Scientist: The target is an XRE family transcriptional regulator from an unclassified Sphingomonas: MILIVRGATGNIAVDATAMDVRQRLGQNIRRLRRARGLAQEKFALQFGIDRTYVSGIERGARNPTVTIVQRFADALEVPIAELFAEHE

The starting design is a 94-residue minibinder: SLEELEKELSPEELDKLLSKTFDKHSGRLKKLVKEGKISEEEFEKIKEEAKKQLIEQMKKLGIPMPKKVVRALMELKIDGIEEKYEKAIKEAEQ

In silico complex, binder last:
């Protein structure tokens, strides 16, 4: 069962019993971006990719290539494993 | 440290993990095999190529290969493969 996390800026309450890998990747990217104080628009500019694509990744709606996943890790300055970390 | 908690896989462990992940997460491709839209031979070729491509990509990009990273990236790759095949078949049937 997948529970949709609401609120773009504040509340992330997650009970993802069978969360797929796209959703976990997107949630971690959003968390790490927010931890750096970056708005989605500024992050997309720094990443050098369309903001709509970044939004799609964060929502789990896009299937990025391995190269793109590594670029997110680089932009967020974390090891790639942090993009798939399990929280809670 | 995180390195001390998760160690990189041997080549044999990597092959087994990739095969297991593919078999577990390729349900839509297996459905296409059952429906006769792709053959069992094509299924096995897709599986072996996906494993080979992921290993090559991780090596080229210098991505460390602990179990959790390998599994997650393979799942993403399988999802992408399944979407491409389903889309191509749907368009061919029009």
């Amino acid at each position: 069962m997948i529970l949709i996390v609401r609120g773009a800026t504040g509340n992330i309450a997650v009970d993802a019993t069978a969360m797929d890998v796209r959703q976990r990747l997107g949630q971690n990217i959003r968390r790490l971006r927010r931890a750096r104080g970056l708005a989605q628009e500024k992050f997309a500019l720094q990443f050098g990719i369309d903001r709509t694509y970044v939004s799609g990744i964060e929502r789990g709606a896009r299937n990025p290539t391995v190269t793109i996943v590594q670029r997110f890790a680089d932009a967020l300055e974390v090891p790639i494993a942090e993009l798939f970390a399990e929280h809670e | 440290s995180l390195e001390e908690l998760e160690k990189e896989l041997s080549p044999e462990e990597l092959d087994k993990l990739l095969s297991k992940t593919f078999d577990k997460h390729s349900g839509r491709l297996k459905k296409l095999v059952k429906e006769g839209k792709i053959s069992e031979e094509e299924f096995e070729k897709i599986k072996e190529e996906a494993k080979k491509q992921l290993i090559e990509q991780m090596k080229k990009l210098g991505i460390p290969m602990p179990k959790k990273v390998v599994r997650a990236l393979m799942e993403l790759k399988i999802d992408g493969i399944e979407e491409k095949y389903e889309k191509a078949i749907k368009e061919a049937e029009q």

How does it sit?

Colleague: Its fourth helix lies across the target's Val21, Arg22, Ile80 and Phe84, while its third helix and the following loop cover Val66, Thr67 and Gln70. All structures and binding effects here come from prediction, not laboratory measurement. Each step is compared with the parent, the best design so far.

Scientist: How would you describe the impact of L73E on binding?

Colleague: Strongly negative, most likely. Leu73, in helix 4, rests against the target's Ile80 and Phe84. With glutamate, no reliable pose emerges, probably because burying a charge there is costly.

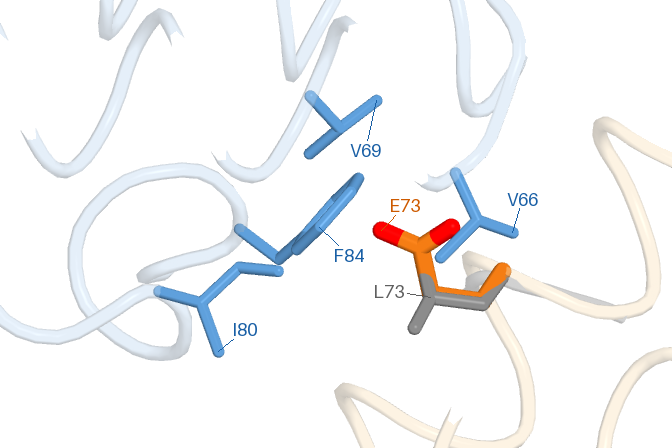
L73E overlaid on the parent's pose near target Ile80 and Phe84, with old side chains gray, new ones orange and target residues blue. These views use one predicted model apiece and draw its polar contacts as dashes; the text follows the consensus of the predictions, so the two can differ.

Scientist: Is this binder improved by E83N?

Colleague: It appears not; predicted binding worsens sharply. Glu83, in helix 4, forms a salt bridge with the target's Arg22. Neutral asparagine only grazes it and the binder shifts, suggesting the charge helps position this design.

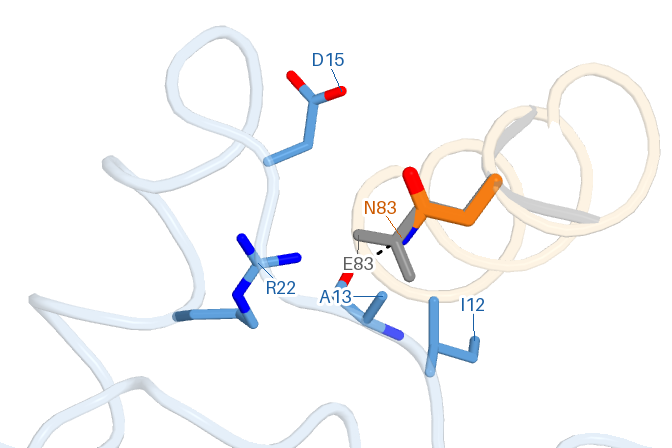
E83N near target Arg22, with the old binder overlaid on the new pose.

Scientist: Should I expect L61I to leave binding intact, or change it?

Colleague: Expect a large change for the worse. Leu61, in helix 3, covers the target's Val66 and Thr67. Isoleucine meets Gln70 instead, and other binder residues leave the target's Ile80. Branching nearer the backbone may fit poorly here.

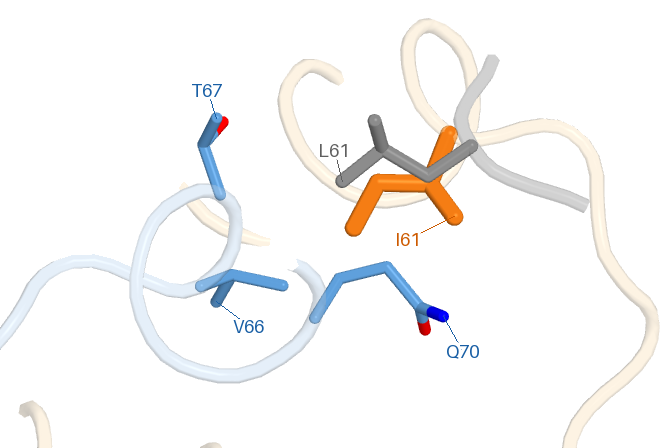
L61I with target Val66, Thr67 and Gln70.

Scientist: Tell me whether Q57E with K68L affects binding.

Colleague: It seems to: predicted binding improves, making this the parent. Position 57, in helix 3, touches the target's Val66 either way. In helix 4, Lys68 has no lasting contact, whereas leucine reaches the target's Phe84. That hydrophobic contact may help, but this step cannot separate the swaps.

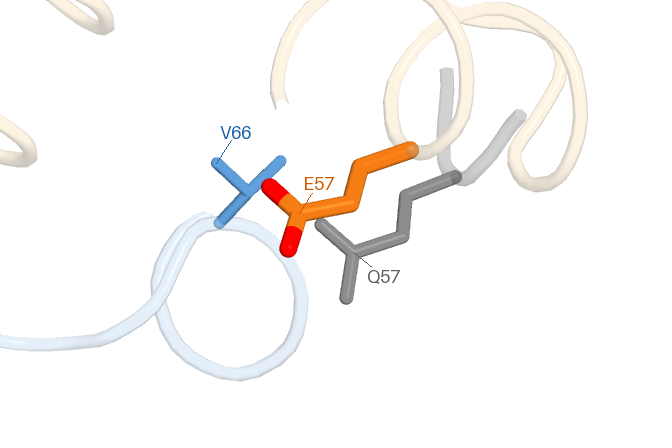
Q57E beside target Val66.

Scientist: Does the H25N, E75L variant gain or lose affinity?

Colleague: Neither; predicted affinity is about unchanged, so the parent stays. In helix 2, asparagine gives up His25's contact with the target's Thr17. In helix 4, leucine meets the target's Val21, as Glu75 does. The pose moves, and the effects could be small or could cancel.

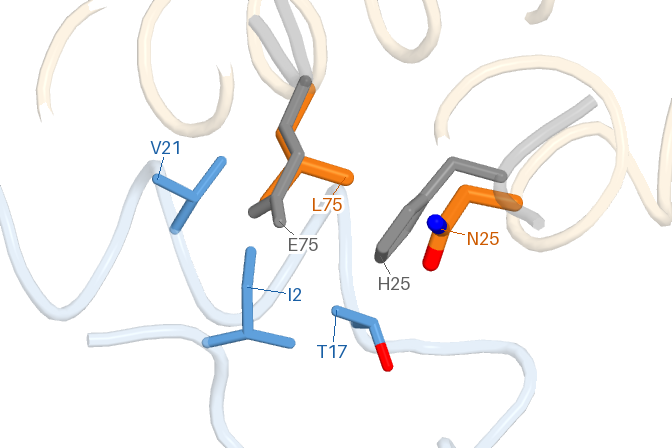
E75L and H25N with target Thr17 and Val21.

Scientist: What is the impact of R28K?

Colleague: Negative, most likely. Arg28, in helix 2, lies near the target's similarly charged Arg22, while lysine makes no persistent contact. Easing that repulsion ought to help, so the contacts don't explain the loss.

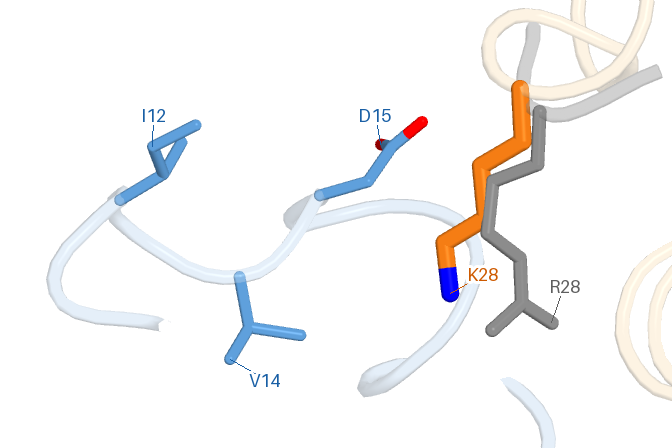
R28K near target Ile12, Val14 and Asp15.

Scientist: Is the binder improved by E75W?

Colleague: It appears not; predicted binding hardly changes. Tryptophan keeps the target's Val21 and adds Asp20, but the binder's Leu73 loses the target's Val69. Bulk alone seems to buy nothing.

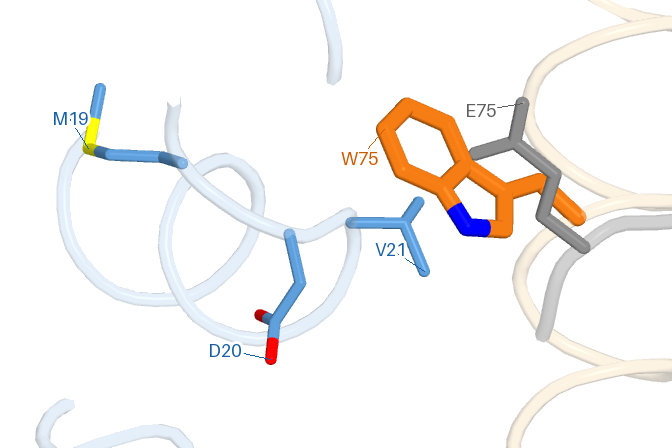
E75W with target Met19, Asp20 and Val21.

Scientist: Should I expect A72H to leave binding intact?

Colleague: No, expect it to be much worse. Ala72, in helix 4, sits against the target's Phe84. Histidine touches Val21 too, but the binder shifts, suggesting too little room for a polar ring.

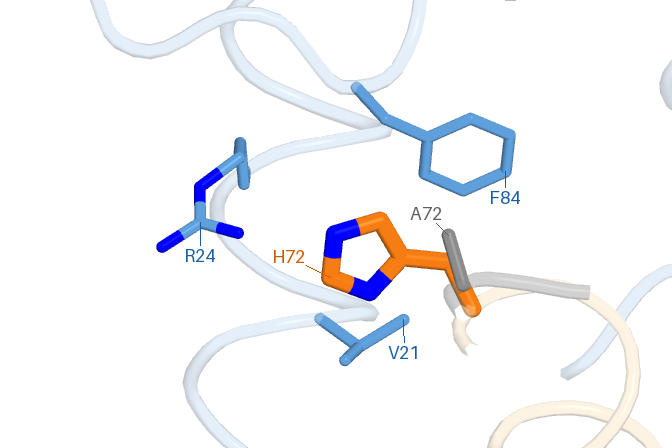
A72H with target Val21, Arg24 and Phe84.

Scientist: Tell me whether R28K with D79E affects binding.

Colleague: It seems to: predicted binding weakens. Lys28 again lacks a stable partner. In helix 4, glutamate keeps Asp79's salt bridge to the target's Arg22, but trades Ala18 for Val21 and approaches the negative Asp20 as the pose shifts. R28K is unfavorable alone, so D79E may not be responsible.

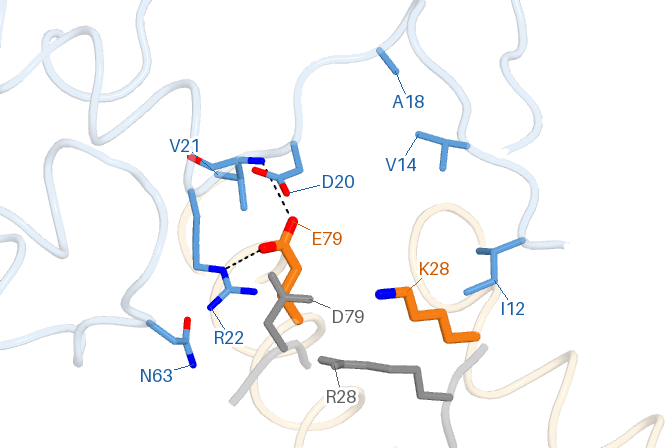
D79E and R28K with target Ala18, Asp20, Val21 and Arg22.

Scientist: Does the G27N variant gain or lose affinity?

Colleague: Neither, by the prediction. Position 27, in helix 2, has no sustained target contact with either residue, which probably explains the tolerance.

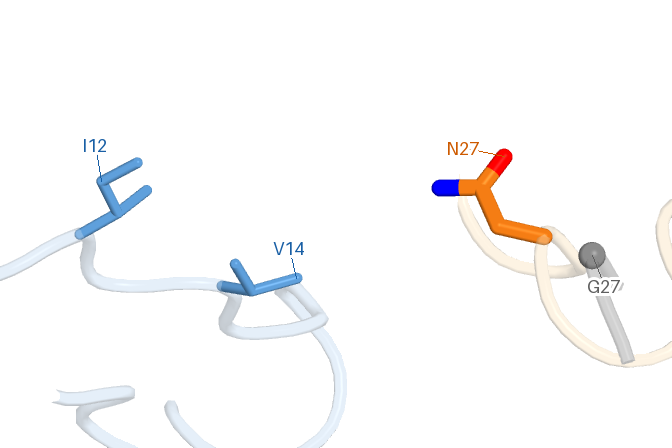
G27N near target Ile12 and Val14.

Scientist: How would you describe the impact of L73R?

Colleague: Strongly negative, most likely. In this parent, Leu73 nestles against the target's Val69 and Phe84. Arginine, like glutamate, leaves no dependable pose, so this hydrophobic patch seems to reject either charge.

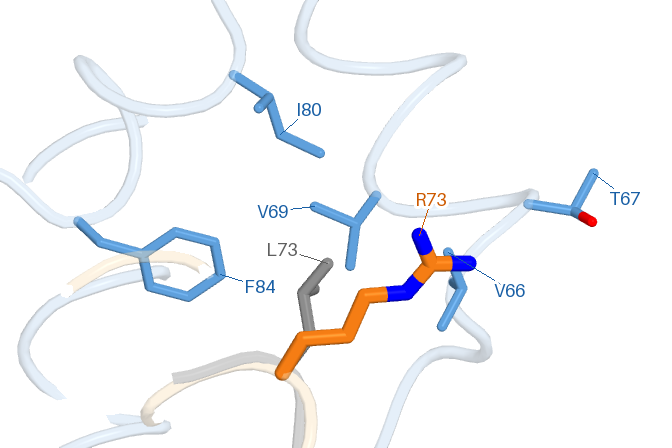
L73R overlaid on the parent's pose near target Val69, Ile80 and Phe84.

Scientist: Is the binder improved by H25D with E57Q?

Colleague: It appears not; predicted binding falls steeply. Aspartate loses His25's contact with the target's Thr17, while the restored glutamine still touches the target's Val66. Asparagine at 25 loses that contact too without a net penalty, so charge may matter, but neither swap is isolated.

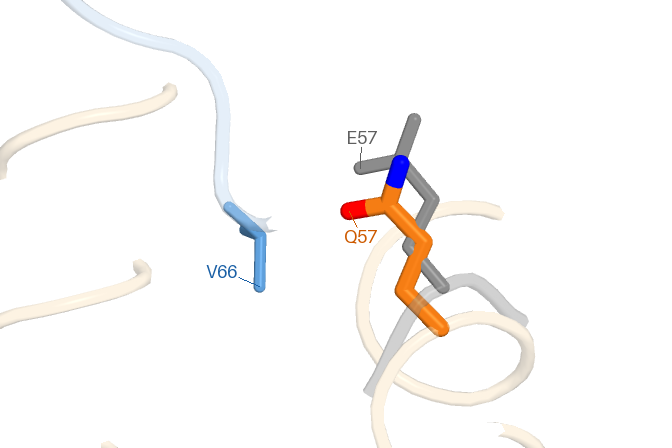
E57Q beside target Val66.

Scientist: Should I expect E75I to leave binding intact, or change it?

Colleague: Expect a change for the better, and this becomes the parent. Isoleucine keeps the target's Val21 and adds Ala18. The binder's Lys24 now meets the target's Val14, and His25 hydrogen-bonds to the backbone of the target's Val14 and Ala16, although Glu83 loses its salt bridge. Since leucine and tryptophan show no gain, isoleucine's compact, branched shape probably matters.

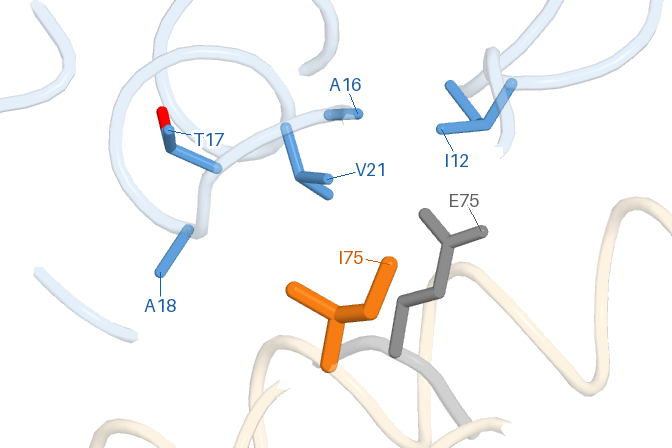
E75I with target Ala16, Thr17, Ala18 and Val21.

Scientist: Tell me whether K20E with D79G affects binding.

Colleague: It doesn't appear to in the prediction, so the parent stays. Position 20, in helix 2, has no regular target contact either way. Glycine gives up Asp79's links to the target's Ala18 and Arg22, and only brushes Asn63. In the shifted pose, the binder's Leu76 meets Arg22 and its Glu83 hydrogen-bonds to Asn63, perhaps compensating.

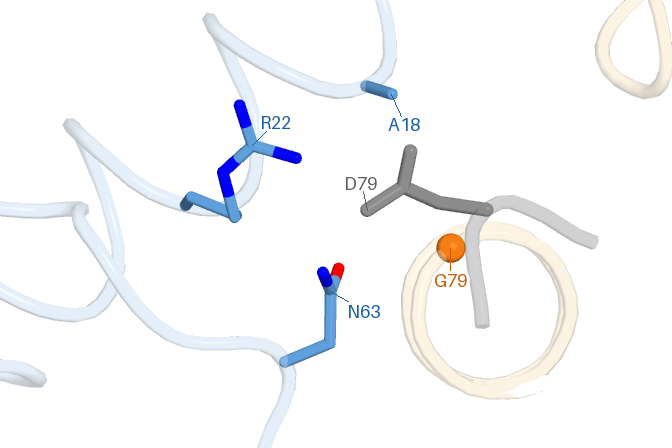
D79G with target Ala18, Arg22 and Asn63.

Scientist: Does the V69P, I75F variant gain or lose affinity?

Colleague: It loses a great deal of predicted affinity. Proline at the binder's position 69 keeps the target's Ala81 but loses Ile80, and may distort helix 4. Phenylalanine adds the target's Ala16, yet the pose shifts and His25's backbone hydrogen bonds disappear. Either swap could be responsible.

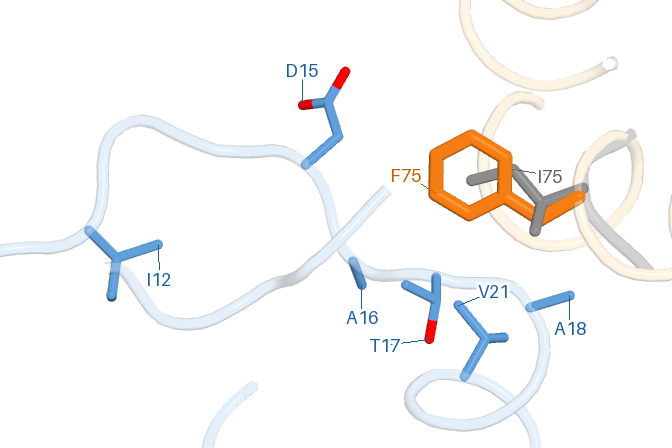
I75F with target Ala16, Ala18 and Val21.

Scientist: What is the impact of D79G alone?

Colleague: Negligible, most likely. The salt bridge to the target's Arg22 and hydrogen bond to Asn63 go again, and the pose adjusts. Those bonds look dispensable in this parent.

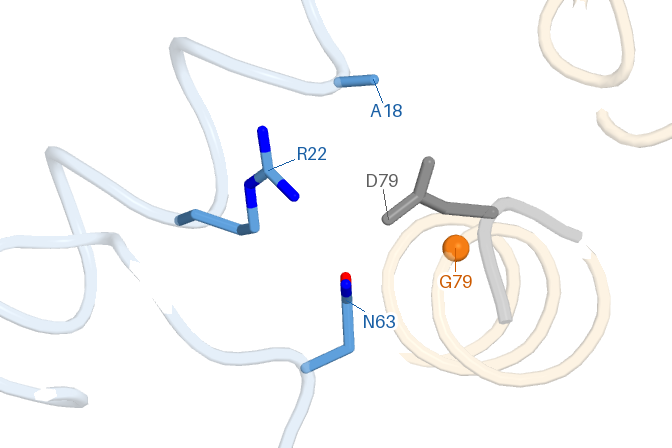
D79G alone, beside target Ala18, Arg22 and Asn63.

Scientist: Is the binder improved by L68K?

Colleague: It appears not; predicted binding worsens. Leu68 now lies between the target's Gly10-to-Ile12 loop and its Ala81, Phe84 and Ala85. Lysine holds none of these. This isolated reversal supports a real role for leucine's hydrophobic packing.

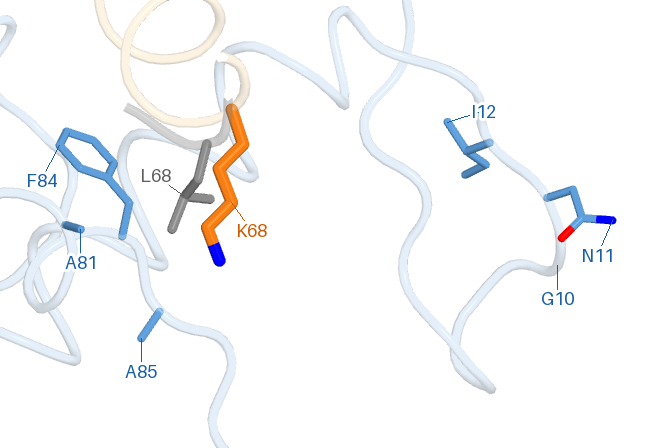
L68K with target Gly10, Asn11, Ile12, Ala81, Phe84 and Ala85.

Scientist: Should I expect G80A to leave binding intact?

Colleague: Yes, expect it to stay about the same. Either residue at this helix 4 position merely skims the target's Asn63. Some contacts elsewhere rearrange, but the added methyl seems to offer little.

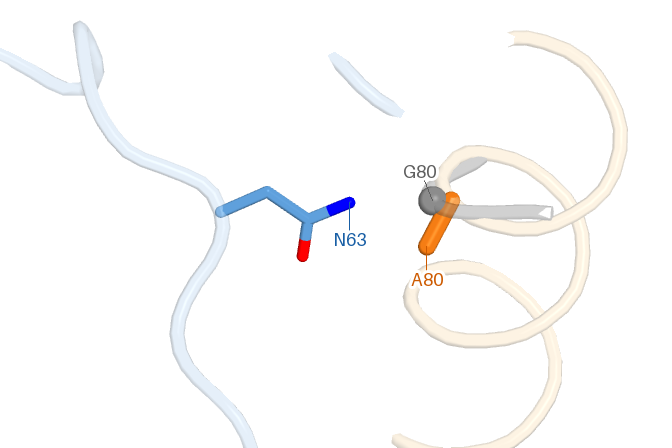
G80A beside target Asn63.

Scientist: Tell me whether K24P with I75L affects binding.

Colleague: It seems to: predicted binding weakens. Proline, in helix 2, loses Lys24's contacts with the target's Val14 and Asp15, while leucine keeps Val21 but loses Ala18. His25's backbone hydrogen bonds also go, though Glu83 regains the target's Arg22. Helix disruption and a poorer fit at 75 are both plausible.

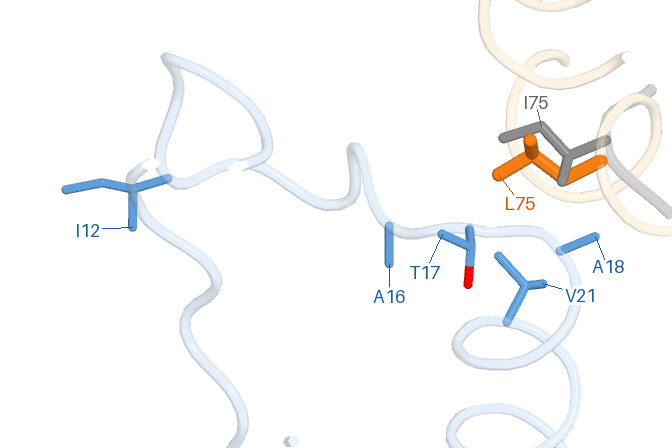
I75L with target Ala16, Ala18 and Val21.

Scientist: Which design is best overall?

Colleague: The one carrying Q57E, K68L and E75I. It is predicted to bind far better than the start, with a confidently modelled interface.

Its sequence is: SLEELEKELSPEELDKLLSKTFDKHSGRLKKLVKEGKISEEEFEKIKEEAKKQLIEEMKKLGIPMPKLVVRALMILKIDGIEEKYEKAIKEAEQ

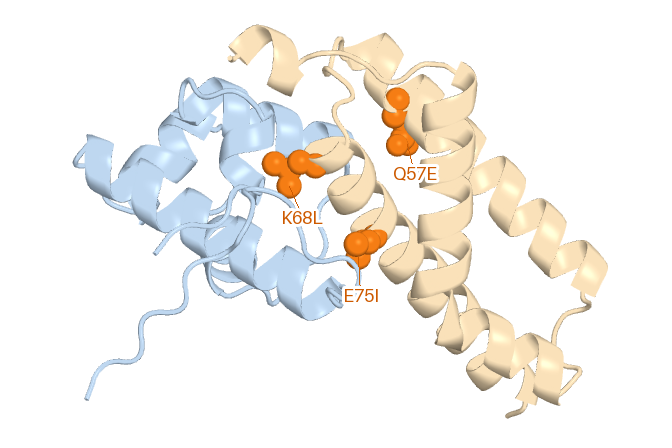
The final complex, with the target pale blue, the binder pale orange and side chains that differ from the start as orange spheres.

Scientist: So what does this target want from a binder?

Colleague: The predictions favor a hydrophobic face on helix 4, centered on the target's Phe84 and Val21. That means leucine at 68 and 73, small alanine at 72 and isoleucine at 75, with the binder's Val69 and Leu76 completing the surface. Helix 3 does better with leucine than isoleucine at 61, against the target's Val66 and Thr67.

Around the edge, the best model uses Lys24 and His25 to hold the target's loop from Val14 to Ala16. Arg28 is preferred over lysine, and Glu57 is worth keeping, though its own contribution is unresolved. Acidic partners for the target's Arg22 depend on context: Glu83 matters in the starting design, while Asp79 later looks replaceable.

The predictions argue against charge at 73, lysine at 68 and a bulky polar ring at 72. Helical prolines also look risky, though they appear only in paired swaps.